# Shaping a minibinder against the dethiobiotin synthetase BioD

A phenylalanine on a helix, with arginines for neighbours, marks this site on BioD, the ATP-dependent dethiobiotin synthetase from Piscirickettsiaceae. The design facing it is a helical minibinder of 65 residues.

Target sequence: MTGFFITGTDTDVGKTFIAARIARSLIQQGFSVRVRKPIASGCTRQADGSLLSDDALRLQQGANSNENLQEICPYQFEPAISPHLALQQAGKWVTIEQLAQSCHPTLGTREALLVEGAGGWLSPLANDGFNRDLAVQLRLPVILVIANRLGCINHALLTAQAIQQSGLTLHCAVVNQVHDKQDFSSGLEDWIECPIYRQEHTTDSEIIPLADFKL

Starting binder sequence: MLTIEESREVAEEGLAALDAFAETGNGDYFDDYDYYYTEAKEDQGLSPVKRALTDELLQALIALQ

Predicted complex (target, then binder):
């Protein structure tokens, strides 16, 4: 099965943005892409009272998915806090096993699965575990998204160690340069034991994002 | 960090890209929208003006569903 767990060095590092671009690259390579954001907080309340995750919408569109938002993101919460705290505040009990069950679509030939976490690798995700524990249960190789910010090399290396200690493969790291042309991650290649991609600070619509992404 | 004027320009560019996507179906325009949405959302912090601009981008995407 081809698939990846998308994690980040922290919350708000661009996981969804990078995941959607990876999906585009895989589609260009002839794959169909299935996406999951099993649990999301900070969801938008619509006029009819229902919740909607911007992450799930963007994943759905980036993957050109025929799956509906409930299939992509079955657990949604309005408060902009960690999913673990959102569960407690709502009086809900959701386990890593339940999240993992929502991330096992039957894949056809030349299909890939992308599963996006919430927050960082050791952010609490469910009542009984972290993002790490979901990735381990799914047995997916990991893609690490890094925000291009001062101090990001330290955050990337600490996270990479934690991923490797879990026994999962760190497939690659992606540095998200949306905010700043200055590369605070320069030299990371000398220390991290995986390929590095950089999503440059560009708005050129003719460039296929992460076109050189390798399975 | 964007100025308020720069934030308005980002929102305008994102909405224009989304309109182009809606008209053509060309995913490159959605990718442009997503870039601008990401830039707005990750810059907004607690600014009510910036949050309103990011929400405008999101509501436009929701309206396409």
């Amino acid at each position: 099965m081809t698939g990846f767990f998308i994690t980040g060095t922290d919350t708000d590092v661009g996981k969804t943005f990078i995941a959607a671009r990876i999906a585009r690259s895989l589609i260009q390579q002839g794959f169909s892409v299935r996406v999951r954001k099993p649990i999301a907080s900070g969801c938008t309340r619509q006029a009819d009272g229902s919740l909607l995750s911007d992450d799930a919408l963007r994943l759905q569109q980036g993957a050109n998915s025929n799956e509906n938002l409930q299939e992509i993101c079955p657990y949604q919460f309005e408060p902009a806090i960690s999913p673990h705290l959102a569960l407690q505040q709502a009086g809900k009990w959701v386990t890593i096993e339940q999240l993992a069950q929502s991330c096992h679509p039957t894949l056809g030939t030349r299909e890939a699965l992308l599963v996006e976490g919430a927050g960082g690798w050791l952010s609490p995700l469910a009542n009984d575990g972290f993002n790490r524990d979901l990735a381990v249960q799914l047995r997916l190789p990991v893609i690490l998204v890094i925000a291009n910010r001062l101090g990001c090399i330290n955050h990337a290396l600490l996270t990479a160690q934690a991923i490797q200690q879990s026994g999962l493969t760190l497939h690659c790291a992606v540095v998200n340069q949306v905010h700043d042309k200055q590369d605070f991650s320069s030299g990371l290649e000398d220390w991290i034991e995986c390929p590095i991609y950089r999503q440059e600070h560009t708005t050129d619509s003719e460039i296929i994002p992460l076109a050189d992404f390798k399975l | 960090m964007l100025t308020i004027e720069e934030s308005r320009e980002v929102a305008e560019e994102g909405l224009a890209a989304l309109d182009a996507f809606a008209e053509t179906g060309n995913g490159d325009y959605f990718d442009d929208y997503d870039y601008y949405y990401t830039e707005a959302k990750e810059d907004q912090g607690l600014s009510p003006v910036k949050r309103a601009l990011t929400d405008e981008l999101l509501q436009a995407l929701i309206a396409l569903q």

Every structure here, and every gain, loss or tie, is computed rather than measured.

At the start, binder helix 2 supplies most of the interface. Its Y35 and T38 rest against target F17, while D31 and D34 pair with target R24 and R58. Helix 3 lies along target L52, D54 and L57. Each trial mutates the running best and is compared with it. Residues belong to the binder unless labelled as the target's.

## Trial 1: E39K and L61R

What is the verdict on E39K with L61R?

Prediction: Strongly detrimental, so the starting design remains the running best.

E39 in helix 2 sits against target V178, and L61 in helix 3 against target L57. The mutations reverse one charge and put another into a hydrophobic contact, near an arginine-rich surface. Either could be costly, but the variant has no reliable placement from which to read new contacts.

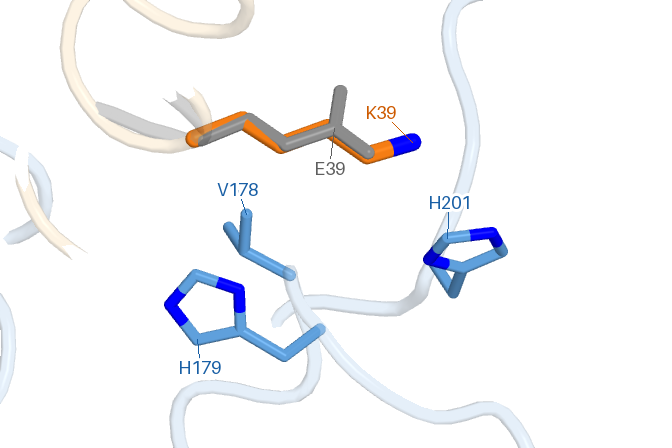
E39K is overlaid on the earlier pose near target V178, H179 and H201, with the old side chain gray, the new one orange and target residues blue. The close-ups each come from a single predicted structure, whose polar contacts are dashed; the discussion ignores those that don't recur across predictions.

## Trial 2: D34S and E39R

How would D34S with E39R change the binder's engagement with the target?

Prediction: Engagement is expected to weaken sharply, and neither mutation is kept.

In helix 2, D34 forms a salt bridge with target R58, and E39 meets target V178. Serine cannot supply that bridge, and arginine adds positive charge. Poorer charge matching may explain why the variant finds no convincing position.

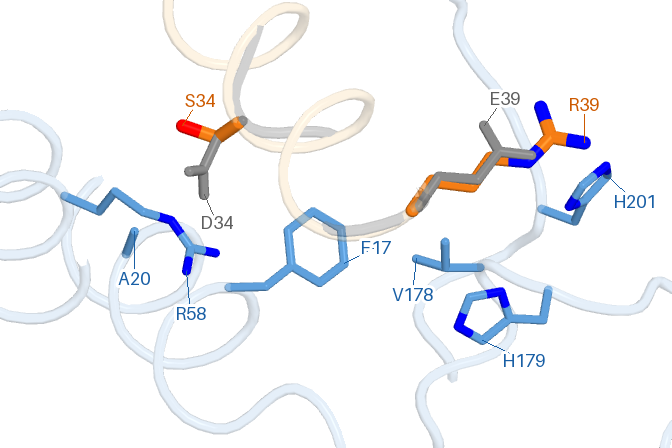
D34S and E39R are overlaid on the earlier pose near target F17, R58 and V178.

## Trial 3: D31W and E39T

Would swapping the running best for the D31W, E39T variant improve our hit?

Prediction: No, it is a major setback, and the running best stands.

D31 in helix 2 makes a salt bridge with target R24 and a backbone hydrogen bond to target R21. Tryptophan replaces its charge with bulk, while threonine shortens the side chain facing target V178. The new contacts are uncertain, though losing acids near arginines is a plausible cost.

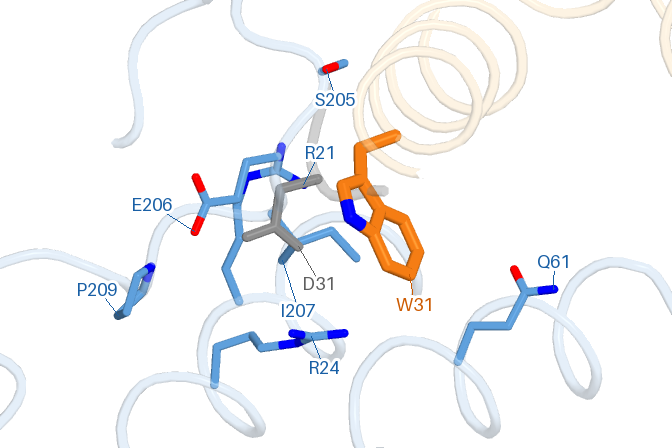
D31W is shown with target R21, R24, Q61 and I207.

## Trial 4: E13K and V49E

I need a binder at least as good as the running best. Does the E13K, V49E variant clear that bar?

Prediction: Yes, and surpasses it. Both mutations are carried forward.

Neither E13 in helix 1 nor V49 in helix 3 has a lasting target contact. Afterwards, K13 only grazes target T203, and E49 still has no partner. These contacts do not explain the gain.

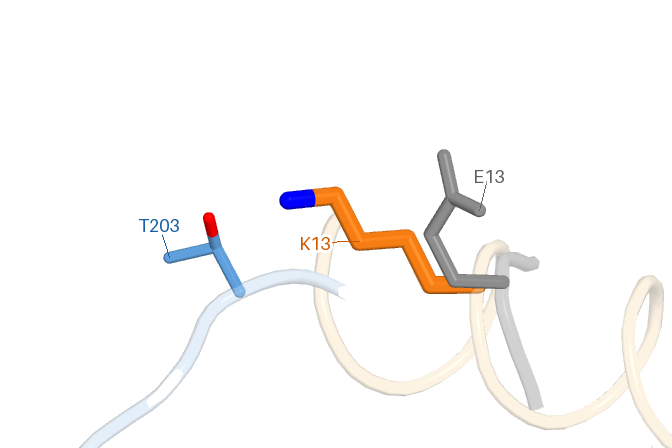
E13K is shown with target T203.

## Trial 5: F30Y and T38R

What is the verdict on F30Y with T38R?

Prediction: Highly detrimental, and both are dropped.

Within helix 2, F30 leans on target Q61, while T38 touches target F17 and hydrogen-bonds to target R58. Tyrosine adds a hydroxyl, and arginine brings a long, positive side chain close to a target arginine. Crowding or repulsion at position 38 seems likely, but no dependable complex emerges to confirm it.

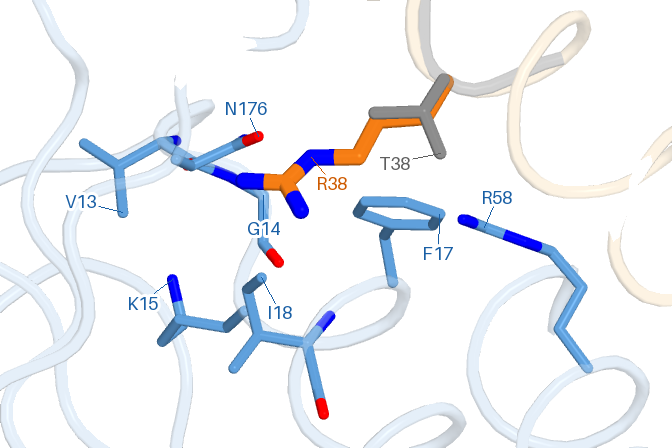
T38R is overlaid on the earlier pose near target G14, F17, R58 and N176.

## Trial 6: F21S, E39F and E42L

How would F21S, E39F and E42L change engagement?

Prediction: They greatly weaken modelled engagement and are not kept.

In the running best, E42 in helix 2 nestles against target D12, V13 and H179, hydrogen-bonding to that histidine and to the backbone of target G14. Leucine's side chain cannot make such bonds. F21S also removes the helix 1 ring lying on target Q61, and E39F replaces the acid beside target V178. The variant cannot be placed reliably, and any of these changes could contribute.

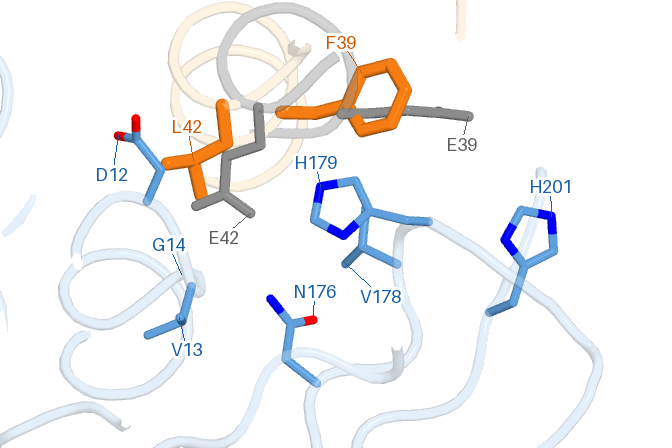
E42L and E39F are overlaid on the earlier pose near target D12, G14, V178 and H179.

## Trial 7: G27S and T38S

Would swapping the running best for the G27S, T38S variant improve our hit?

Prediction: Yes, it is an improvement and becomes the running best.

Both positions lie in helix 2. S27 brushes target R24, as glycine does. S38 keeps the contact with target F17 but gives up the hydrogen bond to target R58, and Y35 loses its contacts with target V178 and T202. Shedding threonine's methyl group may ease a tight fit, but the contacts alone do not account for the gain, and neither mutation is tested singly.

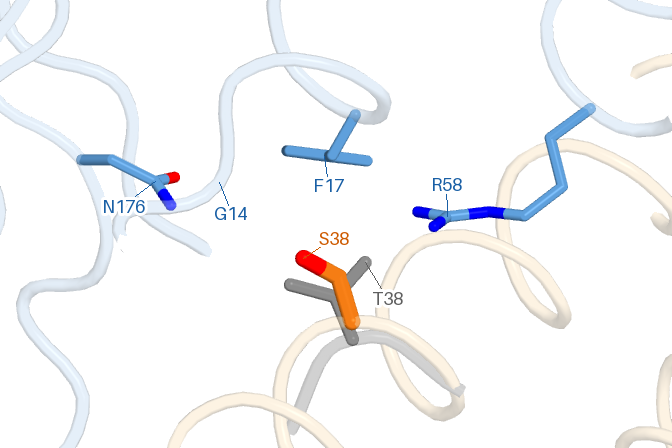
T38S is shown with target G14, F17, R58 and N176.

## Trial 8: N26D, S27G and L46D

I need to at least match the running best. Does the N26D, S27G, L46D variant do so?

Prediction: Yes, and surpasses it. All three are carried forward.

Position 27 returns to glycine and still just skims target R24. Loop positions 26 and 46 make no persistent target contact before or after. Elsewhere, D28 gains a salt bridge with target R24, and D34 settles against target R21. The added negative charge may suit these arginines indirectly.

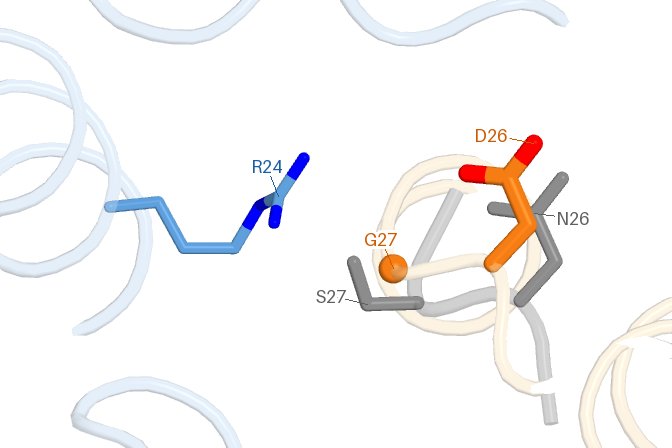
S27G and N26D are shown with target R24.

## Trial 9: G27Y and E39D

What is the verdict on G27Y with E39D?

Prediction: Severely detrimental, so the running best is unchanged.

These helix 2 positions have only glancing contacts, G27 with target R24 and E39 with target V178 and H179. The variant's placement is unresolved. Since aspartate preserves the charge, the cause may be its shorter reach, tyrosine's bulk or an effect on the helix itself.

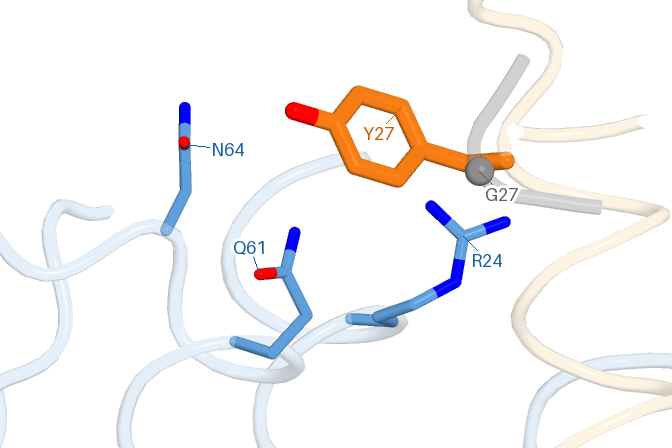
G27Y is overlaid on the earlier pose near target R24, Q61 and N64.

## Trial 10: D32G, L61V and I62M

How would D32G, L61V and I62M change engagement?

Prediction: Computed engagement falls steeply, and none is retained.

D32 in helix 2 meets target S205, while L61 and I62 in helix 3 cover target L57 and L52. Glycine and valine tend to be poor helix formers, and methionine reshapes a hydrophobic contact. Looser helices or poorer packing could be responsible, although there is no trustworthy arrangement to inspect.

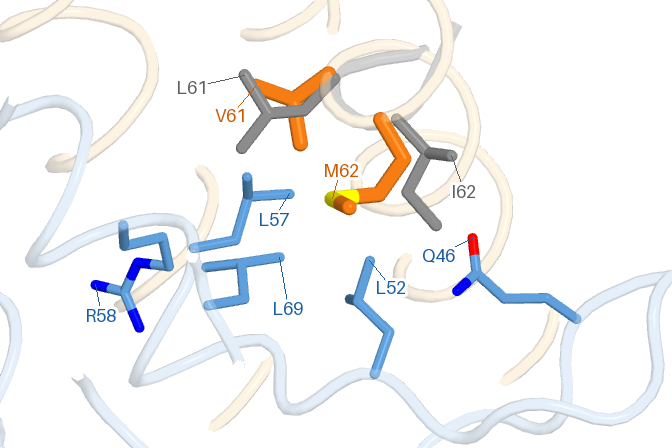
I62M and L61V are overlaid on the earlier pose near target L52, L57 and R58.

## Trial 11: Y36S and S38N

Would swapping the running best for the Y36S, S38N variant improve our hit?

Prediction: No, it is a setback, and both are discarded.

In helix 2, Y36S removes faint contacts with target H201 and S205. N38 stays against target F17 and adds a hydrogen bond to target N176, but the binder shifts. F30 and L61 now meet target R58, and E42 meets target V178. Meanwhile, D28 loses its salt bridge with target R24, and D31 and D34 lose their packing against target R21. The new contacts apparently do not repay those losses.

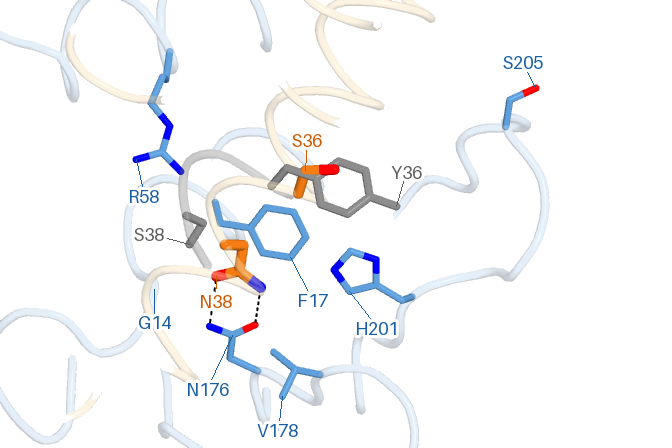
S38N and Y36S are shown with target F17, N176, H201 and S205.

## Trial 12: Y35H and L61I

I need a binder no worse than the running best. Does the Y35H, L61I variant clear that bar?

Prediction: No, it falls far short and is set aside.

Y35 in helix 2 fits among target F17, V178, H201 and I207 and hydrogen-bonds to the valine's backbone. The smaller, more polar histidine probably fills this space less well. However, L61I also alters the branching of the helix 3 side chain against target L57, and the variant yields no credible binding position, so the cause stays open.

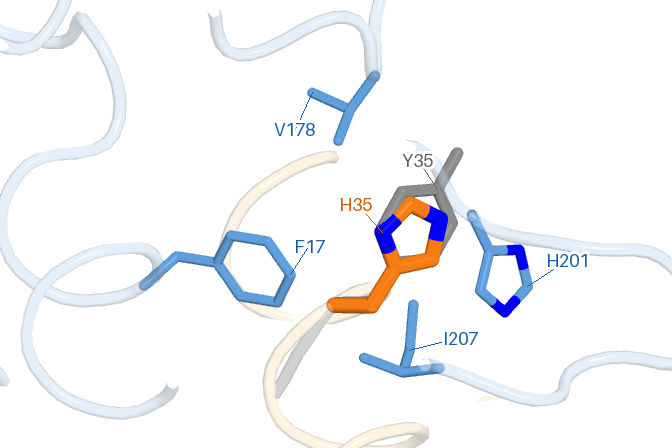
Y35H is overlaid on the earlier pose among target F17, V178, H201 and I207.

## Trial 13: F21N, E39H and E42S

What is the verdict on F21N, E39H and E42S?

Prediction: Very detrimental, and the running best holds.

Serine is probably too short to reproduce E42's hydrogen bonds from helix 2 to target G14 and H179. The variant also lacks the F21 ring against target Q61 and the E39 acid near target V178 and H179. Its own contacts cannot be established, and these losses cannot be separated.

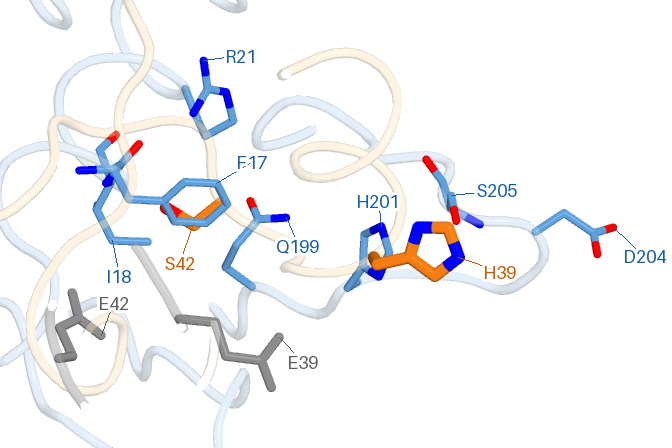
E42S and E39H are overlaid on the earlier pose, with target F17, R21, Q199 and H201 drawn.

## Trial 14: F21W, D28H and D32Q

How would F21W, D28H and D32Q change engagement?

Prediction: Expected engagement is about the same, and the running best is retained.

W21 preserves the helix 1 contact with target Q61. In helix 2, H28 gives up the salt bridge with target R24 and lightly touches target residues D204 to I207. Q32 trades target S205 for target D204 and I207, with a hydrogen bond to the former's backbone. Y35 and E42 gain hydrogen bonds to target H201 and N176, respectively, while D34 loses its packing and salt bridge with target R21. Gains and losses appear to cancel.

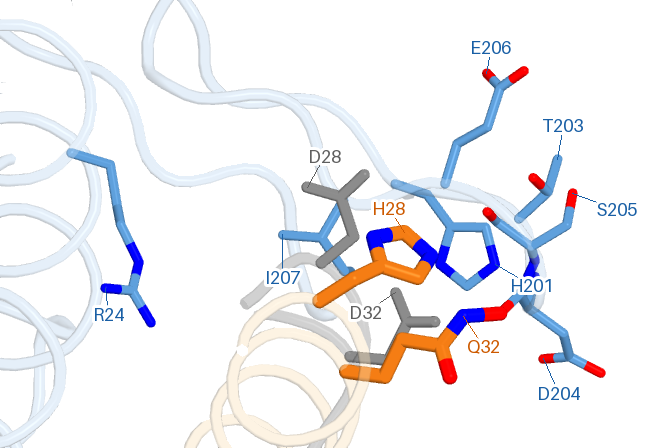
D32Q and D28H are shown with target R24, D204, S205 and I207.

## Trial 15: F21M, D32T and I62E

Would swapping the running best for the F21M, D32T, I62E variant improve our hit?

Prediction: No, it is a large setback, and none is adopted.

I62E puts a charge where helix 3 meets target L52, a likely mismatch. F21M removes the aromatic ring beside target Q61, and D32T puts a branched residue beside target S205. With the variant's position in doubt, no single mutation can be blamed.

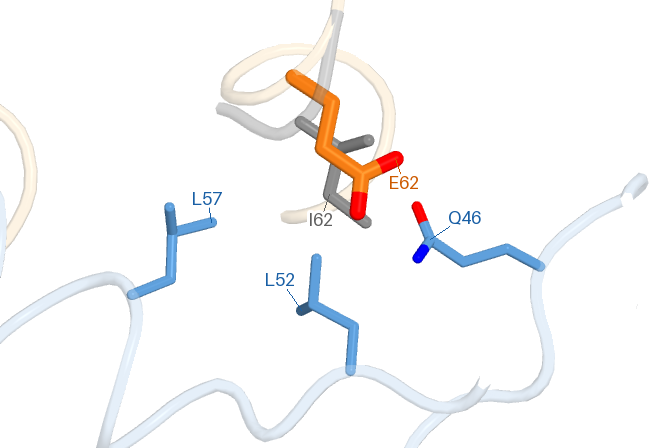
I62E is overlaid on the earlier pose near target Q46, L52 and L57.

## The overall best design

The trial 8 variant finishes as the running best. It carries E13K, N26D, T38S, L46D and V49E, with position 27 back at glycine. It is predicted to be far better than the start, and its interface is modelled with confidence.

Final sequence: MLTIEESREVAEKGLAALDAFAETGDGDYFDDYDYYYSEAKEDQGDSPEKRALTDELLQALIALQ

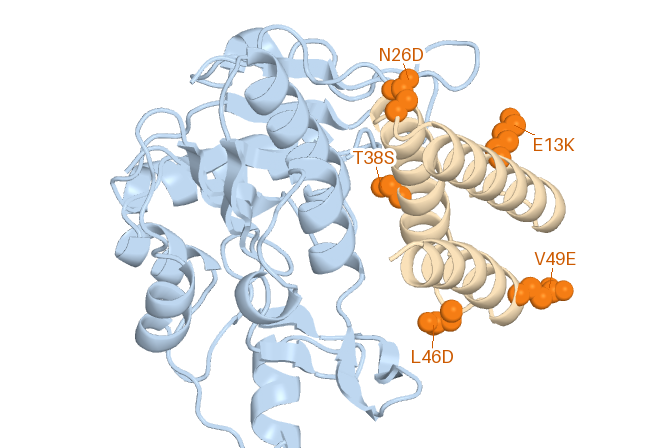
The final complex shows the target in pale blue and the binder in pale orange, with side chains that differ from the start as orange spheres.

## What this target wants from a binder

The predictions favor an acidic helix 2, with D28, D31 and D34 facing target R21, R24 and R58, and E42 reaching target G14 and H179. Against target F17, they favor tyrosine at position 35 and a small residue at 38, serine in the best design. Y37 and K41 engage target D54 but are never varied.

Around this core, the favored designs keep aromatic rings at positions 21 and 30 against target Q61, and hydrophobic L61 and I62 against target L57 and L52. Tryptophan at 21, histidine at 28 and glutamine at 32 are tolerated together.

Because the mutations always come in groups, advice on any one position is an inference. The predictions favor keeping E39 despite its light contacts, since every variant replacing it fares far worse. They also argue against bulk at 27 or 38, losing the acids at 31, 34 or 42, and charging or reshaping the hydrophobic pair at 61 and 62.